# Side-chain replacements in a minibinder for a Flavobacterium plasmid stabilization protein

The surface this binder covers is mostly helical, with a neighbouring strand, and mixes charged side chains with hydrophobic ones. It belongs to a plasmid stabilization protein from Flavobacterium, possibly a single domain of it.

Target: MKYVVVWSAFSQEKLDEIFEYHKFKVSYKVAKQIITKLIKGANILETNPFAGPIELLLANRKEKYYYLVCGNYKVIYSVDSTNKQVKIADVFDTRQNPTKMGK

Starting 83-residue minibinder: QKRTLGERLLIYAEDPGIFDVEVIRGVINSVLAQPDEITPREKKHLLAALKILLKRAAKKGDPEAKEAYKFIKAAIKELEALQ

Structure prediction before any mutation:
């Protein structure tokens, strides 16, 4: 059975921030392309929920987190096997300092 | 407040040269997985986007577009049934 990929409210805010940054810095077209790649890239988790490595910076959390890298962005997620959901928790630029990762 | 996934899909749908079935399906699945969290704003924007994309799917007519037509139509019906 396939998993459903669900974008948290926080991760949706991060998509908005990413969109606005690239719209401002480059163009509306580029901003759309980047968001498209992020959503499309996360869809592989529907059939491969454990495709990403464990996120070691969050290893001491009760919930286990994994990540995917999509272009310059890291997609942090957890797997709810009971409800067959992959929950996207955060998205951020891999070139930035990760000391205050969200959640 | 920030844009919802439905708003992002609407922005995407306004570009007539783009039709990515995986993006459309991903947004639909994410929003409908949490029906109690669908605001009137999310519903309005997602419906607007899906109606545009339904017409685009019908016009393209290839096998992938025909499958997209089915799940977009089902999503519209489900959204319209919400209170």
């Amino acid at each position: 059975m396939k998993y459903v990929v669900v974008w948290s409210a926080f991760s949706q805010e991060k998509l908005d921030e990413i969109f606005e940054y690239h719209k401002f810095k480059v163009s509306y077209k580029v901003a759309k392309q980047i968001i498209t790649k992020l959503i499309k890239g996360a869809n592989i988790l529907e059939t491969n929920p454990f495709a990403g490595p464990i996120e070691l910076l969050l290893a001491n959390r009760k919930e286990k987190y994994y990540y995917l890298v999509c272009g310059n962005y890291k997609v942090i997620y957890s797997v709810d096997s009971t409800n067959k959901q992959v929950k996207i928790a955060d998205v951020f630029d891999t070139r930035q300092n990760p000391t205050k990762m969200g959640k | 407040q920030k844009r919802t996934l439905g708003e992002r899909l609407l922005i995407y749908a306004e570009d007539p040269g783009i039709f990515d079935v995986e993006v459309i399906r991903g947004v639909i699945n994410s929003v409908l997985a949490q029906p109690d969290e669908i605001t009137p704003r999310e519903k309005k924007h997602l419906l607007a986007a899906l109606k545009i994309l339904l017409k685009r799917a019908a016009k393209k007519g290839d096998p992938e577009a025909k499958e997209a037509y089915k799940f977009i139509k089902a999503a519209i019906k489900e959204l319209e049934a919400l209170q």

All structures and binding outcomes here are computer predictions, not measurements. Each round makes one replacement in the current lead, the best design so far, and is compared with that lead. Residues belong to the binder unless marked as the target's.

## Round 1: asparagine 29 to isoleucine

Q: What does a hydrophobic side chain do here in helix 2?

A: The model makes this design much less likely to bind. Asn29 only grazes target Val4 and Glu46, yet with isoleucine the binder cannot be placed reliably. Such light contacts do not explain the loss. The starting design remains the lead.

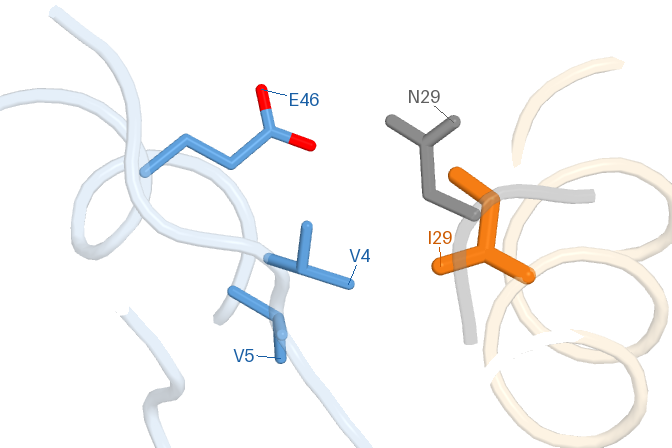
Asparagine 29 (gray) to isoleucine (orange), with target Val4, Val5 and Glu46 in blue. These views use one predicted model apiece and draw its polar contacts as dashes; some don't hold up in repeat predictions, and the text doesn't count them.

## Round 2: arginine 3 to glutamate

Q: How does reversing a charge in the opening loop fare?

A: Binding becomes far less likely, by the model. Arg3 forms salt bridges with target Asp16 and Glu20, despite nearby target Lys23. Glutamate yields no dependable complex, plausibly because it cannot pair with those acids and would repel them. Arg3 stays.

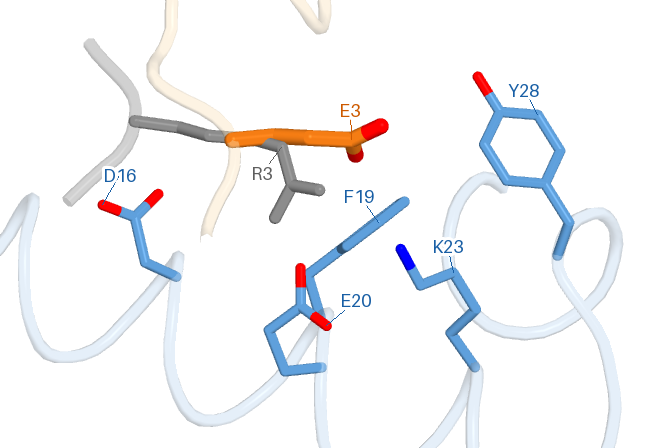
Arginine 3 to glutamate, near target Asp16, Glu20 and Lys23.

## Round 3: tyrosine 12 to leucine

Q: What happens when this helix 1 ring becomes aliphatic?

A: The design is much more likely to bind, by the model, and becomes the current lead. Tyr12 merely brushes target Thr36, whereas leucine rests against target Lys32, and Val23 gains contact with target Ile39. Leucine probably fits lysine's hydrocarbon stem better than the bulky ring does.

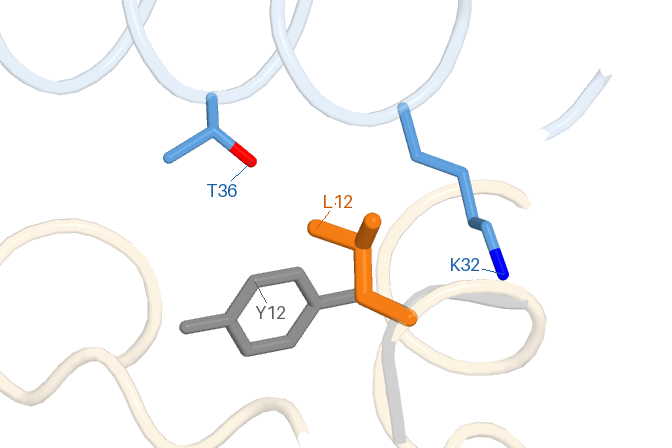
Tyrosine 12 to leucine, beside target Lys32 and Thr36.

## Round 4: arginine 25 to asparagine

Q: What follows from a short, neutral side chain here?

A: Predicted binding is much less likely. From helix 2, Arg25 forms a salt bridge with target Glu46, though it also lies near positive target Lys2. Asparagine leaves the binder's position uncertain, suggesting that the attraction outweighs the repulsion. The lead is unchanged.

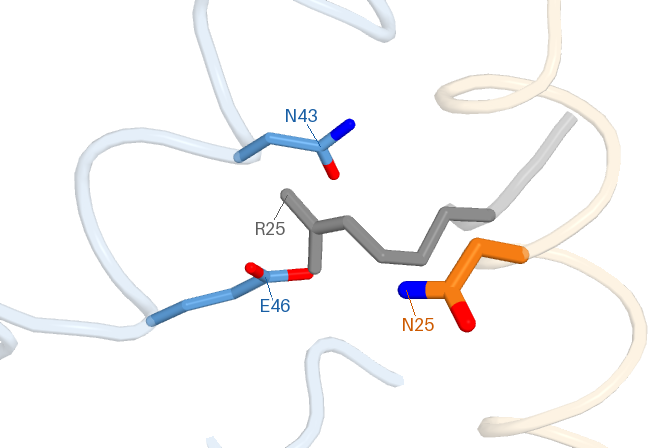
Arginine 25 to asparagine, near target Asn43 and Glu46.

## Round 5: threonine 4 to aspartate

Q: How does an acid fare at this loop position?

A: It leaves the design less likely to bind, by the model. Both side chains only skim target Gln12, so the contacts give no explanation. Negative charge may be unwelcome near target Glu13 and Asp16. The replacement is dropped.

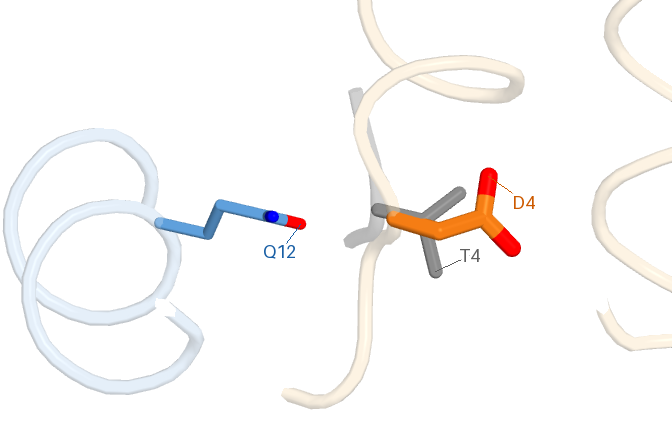
Threonine 4 to aspartate, beside target Gln12.

## Round 6: glutamine 34 to alanine

Q: What does trimming the loop side chain after helix 2 do?

A: By the model, binding is far less likely. Gln34 lies against Val6 on the target's strand, and with alanine no reliable arrangement emerges. A methyl group is presumably too short to cover that valine. Gln34 is retained.

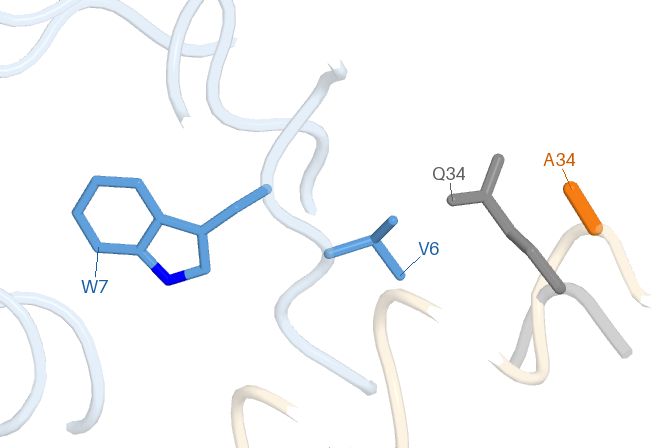
Glutamine 34 to alanine, near target Val6 and Trp7.

## Round 7: serine 30 to arginine

Q: What comes of a long, charged side chain here in helix 2?

A: The model finds binding much less likely. Ser30 hydrogen-bonds to the backbone of target Trp7, while the arginine version cannot be positioned with confidence. A small hydroxyl can approach a backbone closely, where arginine probably crowds it. Ser30 stays.

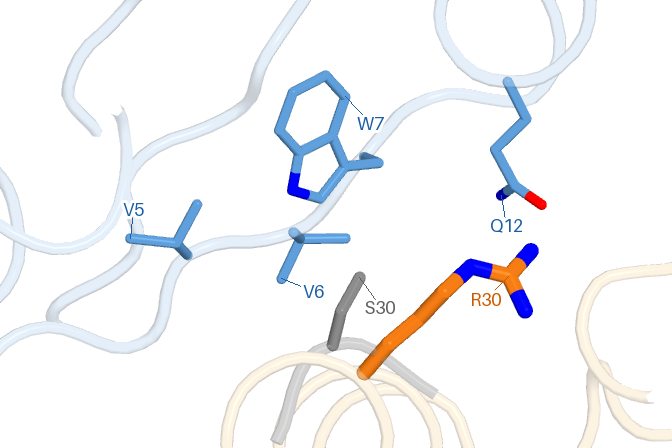
Serine 30 to arginine, near target Val5, Val6, Trp7 and Gln12.

## Round 8: valine 21 to proline

Q: How does proline fare at the start of helix 2?

A: The design is about as likely to bind as before, by the model. Neither residue consistently touches the target, and a helix's first turn often accepts proline. Arg3 gains packing against target Asp16, and Arg8 against target Leu15, without clear benefit. The lead keeps valine.

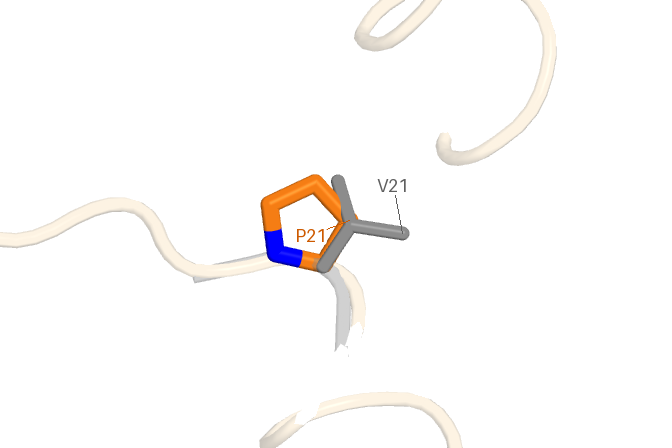
Valine 21 to proline, with no target residue close enough to draw.

## Round 9: valine 27 to isoleucine

Q: What does one extra carbon do here in helix 2?

A: The modelled likelihood of binding hardly moves. Both side chains nestle against target Ile39, so either seems to satisfy this hydrophobic contact. Valine is kept.

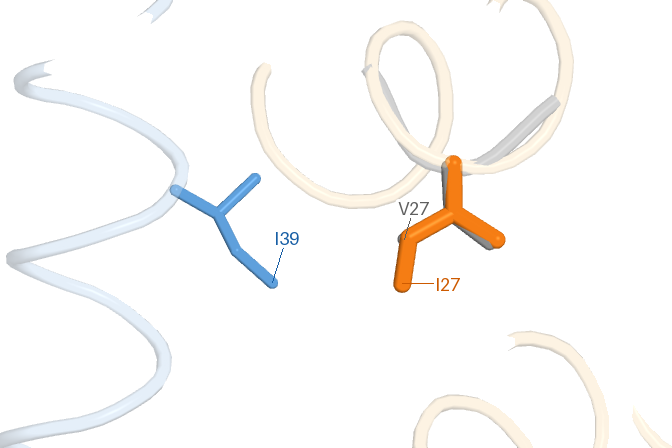
Valine 27 to isoleucine, beside target Ile39.

## Round 10: glutamine 1 to leucine

Q: What happens with a hydrophobic first residue?

A: By the model, binding is about equally likely. Gln1 only grazes target Asp16, and leucine makes no lasting contact, so the chain's tip appears to contribute little. The lead stands.

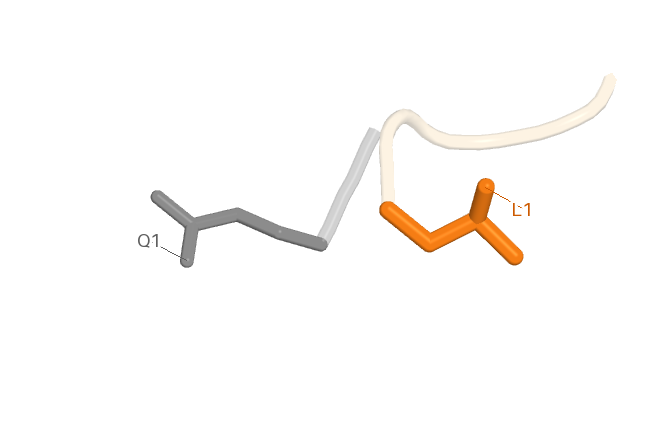
Glutamine 1 to leucine, with no target residue near enough to show.

## Round 11: arginine 3 to leucine

Q: How does an uncharged side chain fare here?

A: This design is far less likely to bind, by the model. The salt bridges to target Asp16 and Glu20 vanish, leucine only brushes Asp16, and Ile11 loses contact with target Phe19. Together with round 2, this suggests the acidic patch favors a positive partner. Arg3 remains.

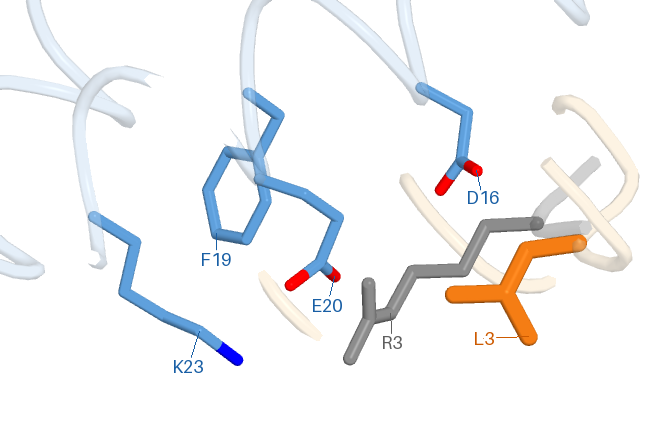
Arginine 3 to leucine, near target Asp16, Phe19, Glu20 and Lys23.

## Round 12: isoleucine 11 to tryptophan

Q: What does a large ring do here in helix 1?

A: It makes predicted binding much less likely. Ile11 fits against target Phe19, Tyr28 and Lys32, while tryptophan keeps only Phe19. The broad, rigid ring probably cannot settle into the same space. The replacement is discarded.

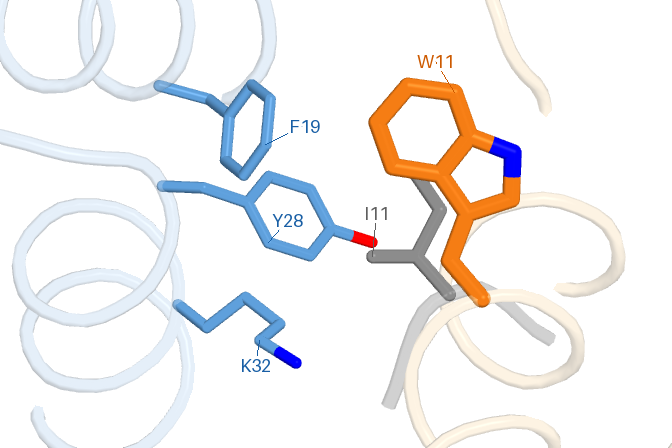
Isoleucine 11 to tryptophan, among target Phe19, Tyr28 and Lys32.

## Round 13: arginine 25 to isoleucine

Q: What if this position becomes hydrophobic?

A: The model rates binding far less likely and finds no trustworthy placement. Like asparagine, isoleucine cannot form the salt bridge to target Glu46, which points to arginine's charge and reach as the useful features. Arg25 stays.

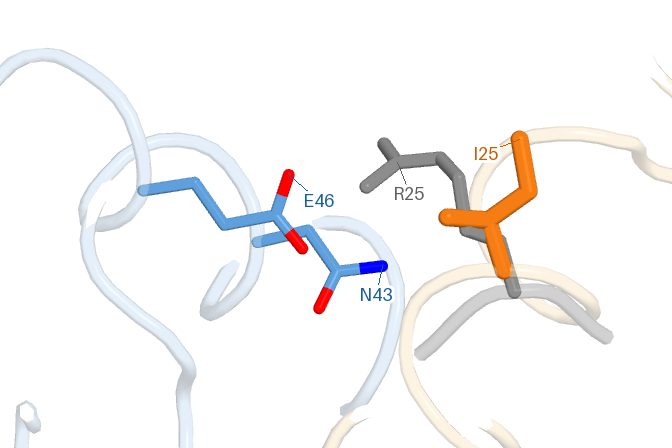
Arginine 25 to isoleucine, near target Asn43 and Glu46.

## Round 14: isoleucine 11 to arginine

Q: How does a flexible, positive side chain fare here?

A: Binding is much less likely, by the model. Isoleucine's fit against target Phe19, Tyr28 and Lys32 gives way to an uncertain complex. Arginine would bring charge beside aromatic rings and a lysine. With round 12, this suggests a compact hydrophobic site. Ile11 is kept.

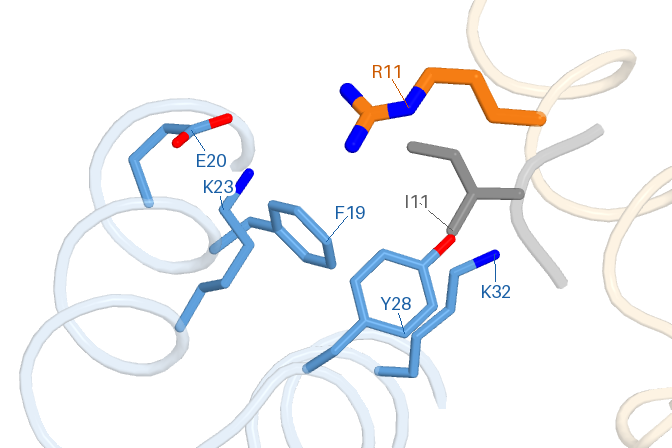
Isoleucine 11 to arginine, with target Phe19, Lys23, Tyr28 and Lys32.

## Round 15: leucine 12 to serine

Q: What does a small polar residue do here?

A: The design becomes less likely to bind, by the model. Leucine's contact with target Lys32 disappears, serine makes no stable one, and Ile11 loses target Phe19 and Lys32. Leu12 may therefore help seat its neighbour, and it stays.

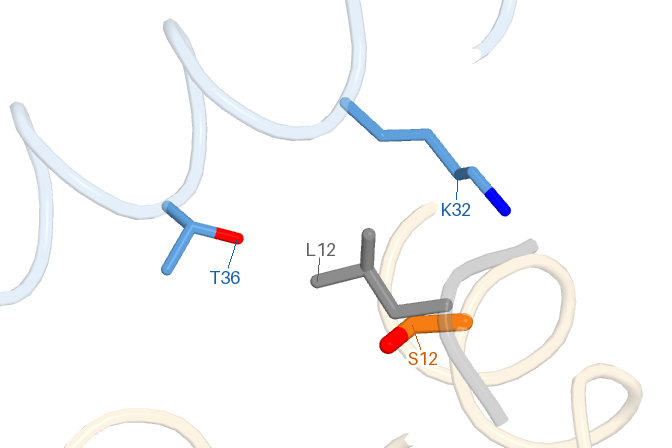
Leucine 12 to serine, near target Lys32 and Thr36.

## Round 16: asparagine 29 to isoleucine

Q: How does this replacement fare with Leu12 present?

A: As in round 1, the model makes binding far less likely. Light contacts with target Val4 and Glu46 give way to no reliable placement, and the cause remains unclear. Asn29 is retained.

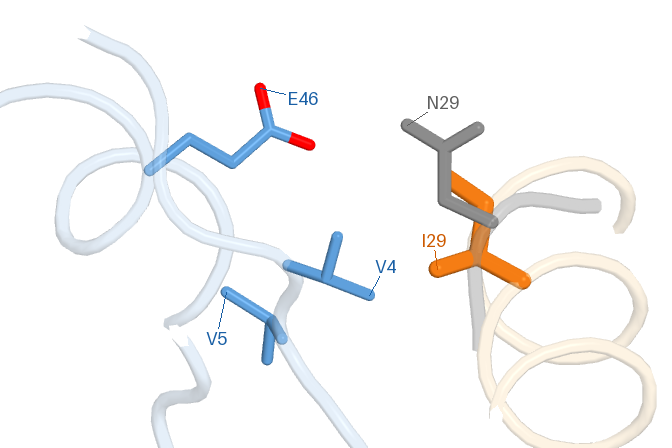
Asparagine 29 to isoleucine, near target Val4, Val5 and Glu46.

## Round 17: threonine 4 to asparagine

Q: What does a neutral amide do in this loop?

A: By the model, the design is more likely to bind, and it becomes the current lead. Where threonine skims target Gln12, Asn4 forms a hydrogen bond to it involving the backbone. Asparagine may suit the loop's shape without adding aspartate's charge. However, Arg3 loses its salt bridges along with its proximity to target Lys23, so the contacts only partly explain the gain.

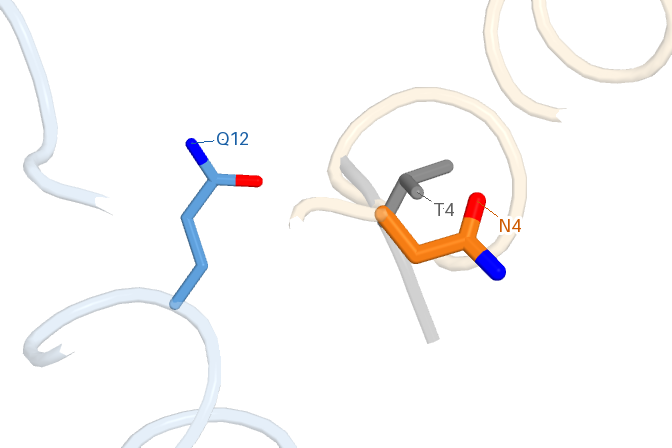
Threonine 4 to asparagine, beside target Gln12.

## Round 18: arginine 8 to leucine

Q: What follows from removing this charge in helix 1?

A: Predicted binding is more likely, and Leu8 joins Asn4 and Leu12 in the current lead. Arg8's salt bridge to target Asp16 gives way to light contact with target Leu15, Asp16 and Phe19. Lys2 now leans on target Glu13 and Glu17, and Arg3 gains a backbone hydrogen bond with target Asp16, while Asn4 loses its own bond. The benefit may come from the loop resettling.

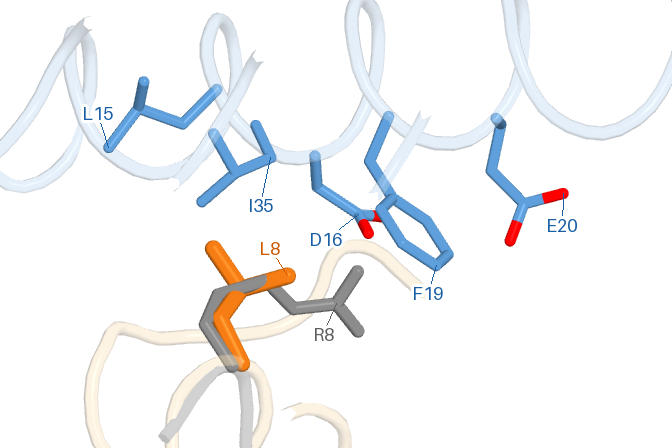
Arginine 8 to leucine, near target Leu15, Asp16 and Phe19.

## Round 19: leucine 12 to alanine

Q: How does a lone methyl group fare here?

A: The model finds binding less likely. Leucine rests on target Lys32, which alanine scarcely reaches. Taken with tyrosine and serine, this suggests a preference for a medium-sized aliphatic side chain. Leu12 stays.

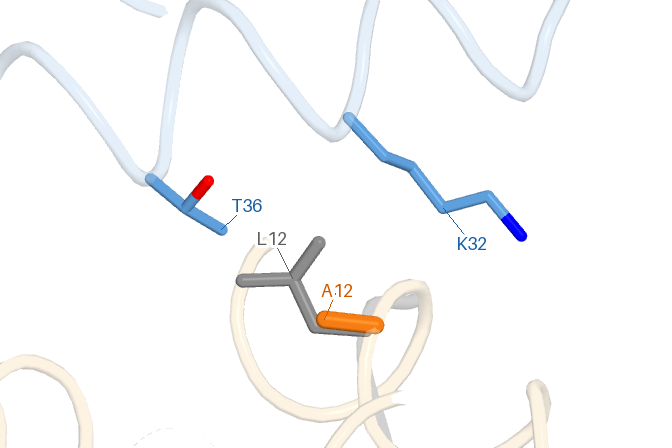
Leucine 12 to alanine, near target Lys32 and Thr36.

## The final design

The best design comes from round 18 and carries threonine 4 to asparagine, arginine 8 to leucine and tyrosine 12 to leucine. By the model, it is much more likely to bind than the start. Its interface is confidently predicted and again includes Arg3's salt bridges.

Final sequence: QKRNLGELLLILAEDPGIFDVEVIRGVINSVLAQPDEITPREKKHLLAALKILLKRAAKKGDPEAKEAYKFIKAAIKELEALQ

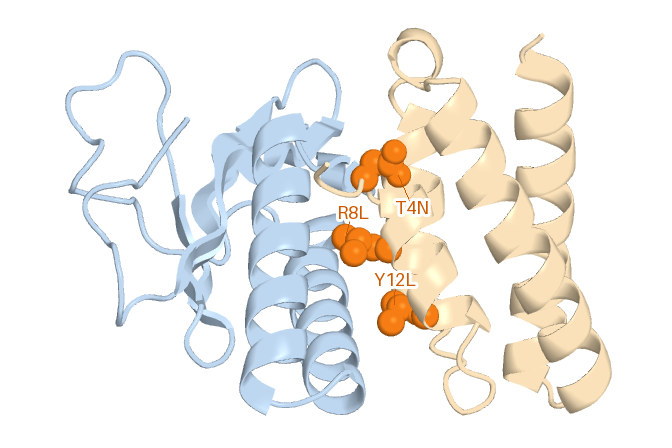
The final complex, with the target pale blue, the binder pale orange and the replaced side chains as orange spheres.

## What this target wants from a binder

The predictions favor arginine at position 3, facing target Asp16 and Glu20, and at 25, facing target Glu46. They favor compact hydrophobic residues in helix 1: Ile11 against target Phe19 and Lys32, Leu12 against that same lysine, and leucine over arginine at 8. Near the target's strand, they prefer Ser30 at the Trp7 backbone, Gln34 over Val6, and Asn29. Asparagine also suits position 4.

Asp15 and Asp20 pair with target Lys32 and Lys40, while Leu5 and Val23 add packing, though none is tested by replacement. Positions 1, 21 and 27 tolerate the changes tried.

The predictions disfavor losing the positive charge at 3 or 25, acid at 4, bulk or charge at 11, tyrosine or small residues at 12, isoleucine at 29, arginine at 30 and alanine at 34.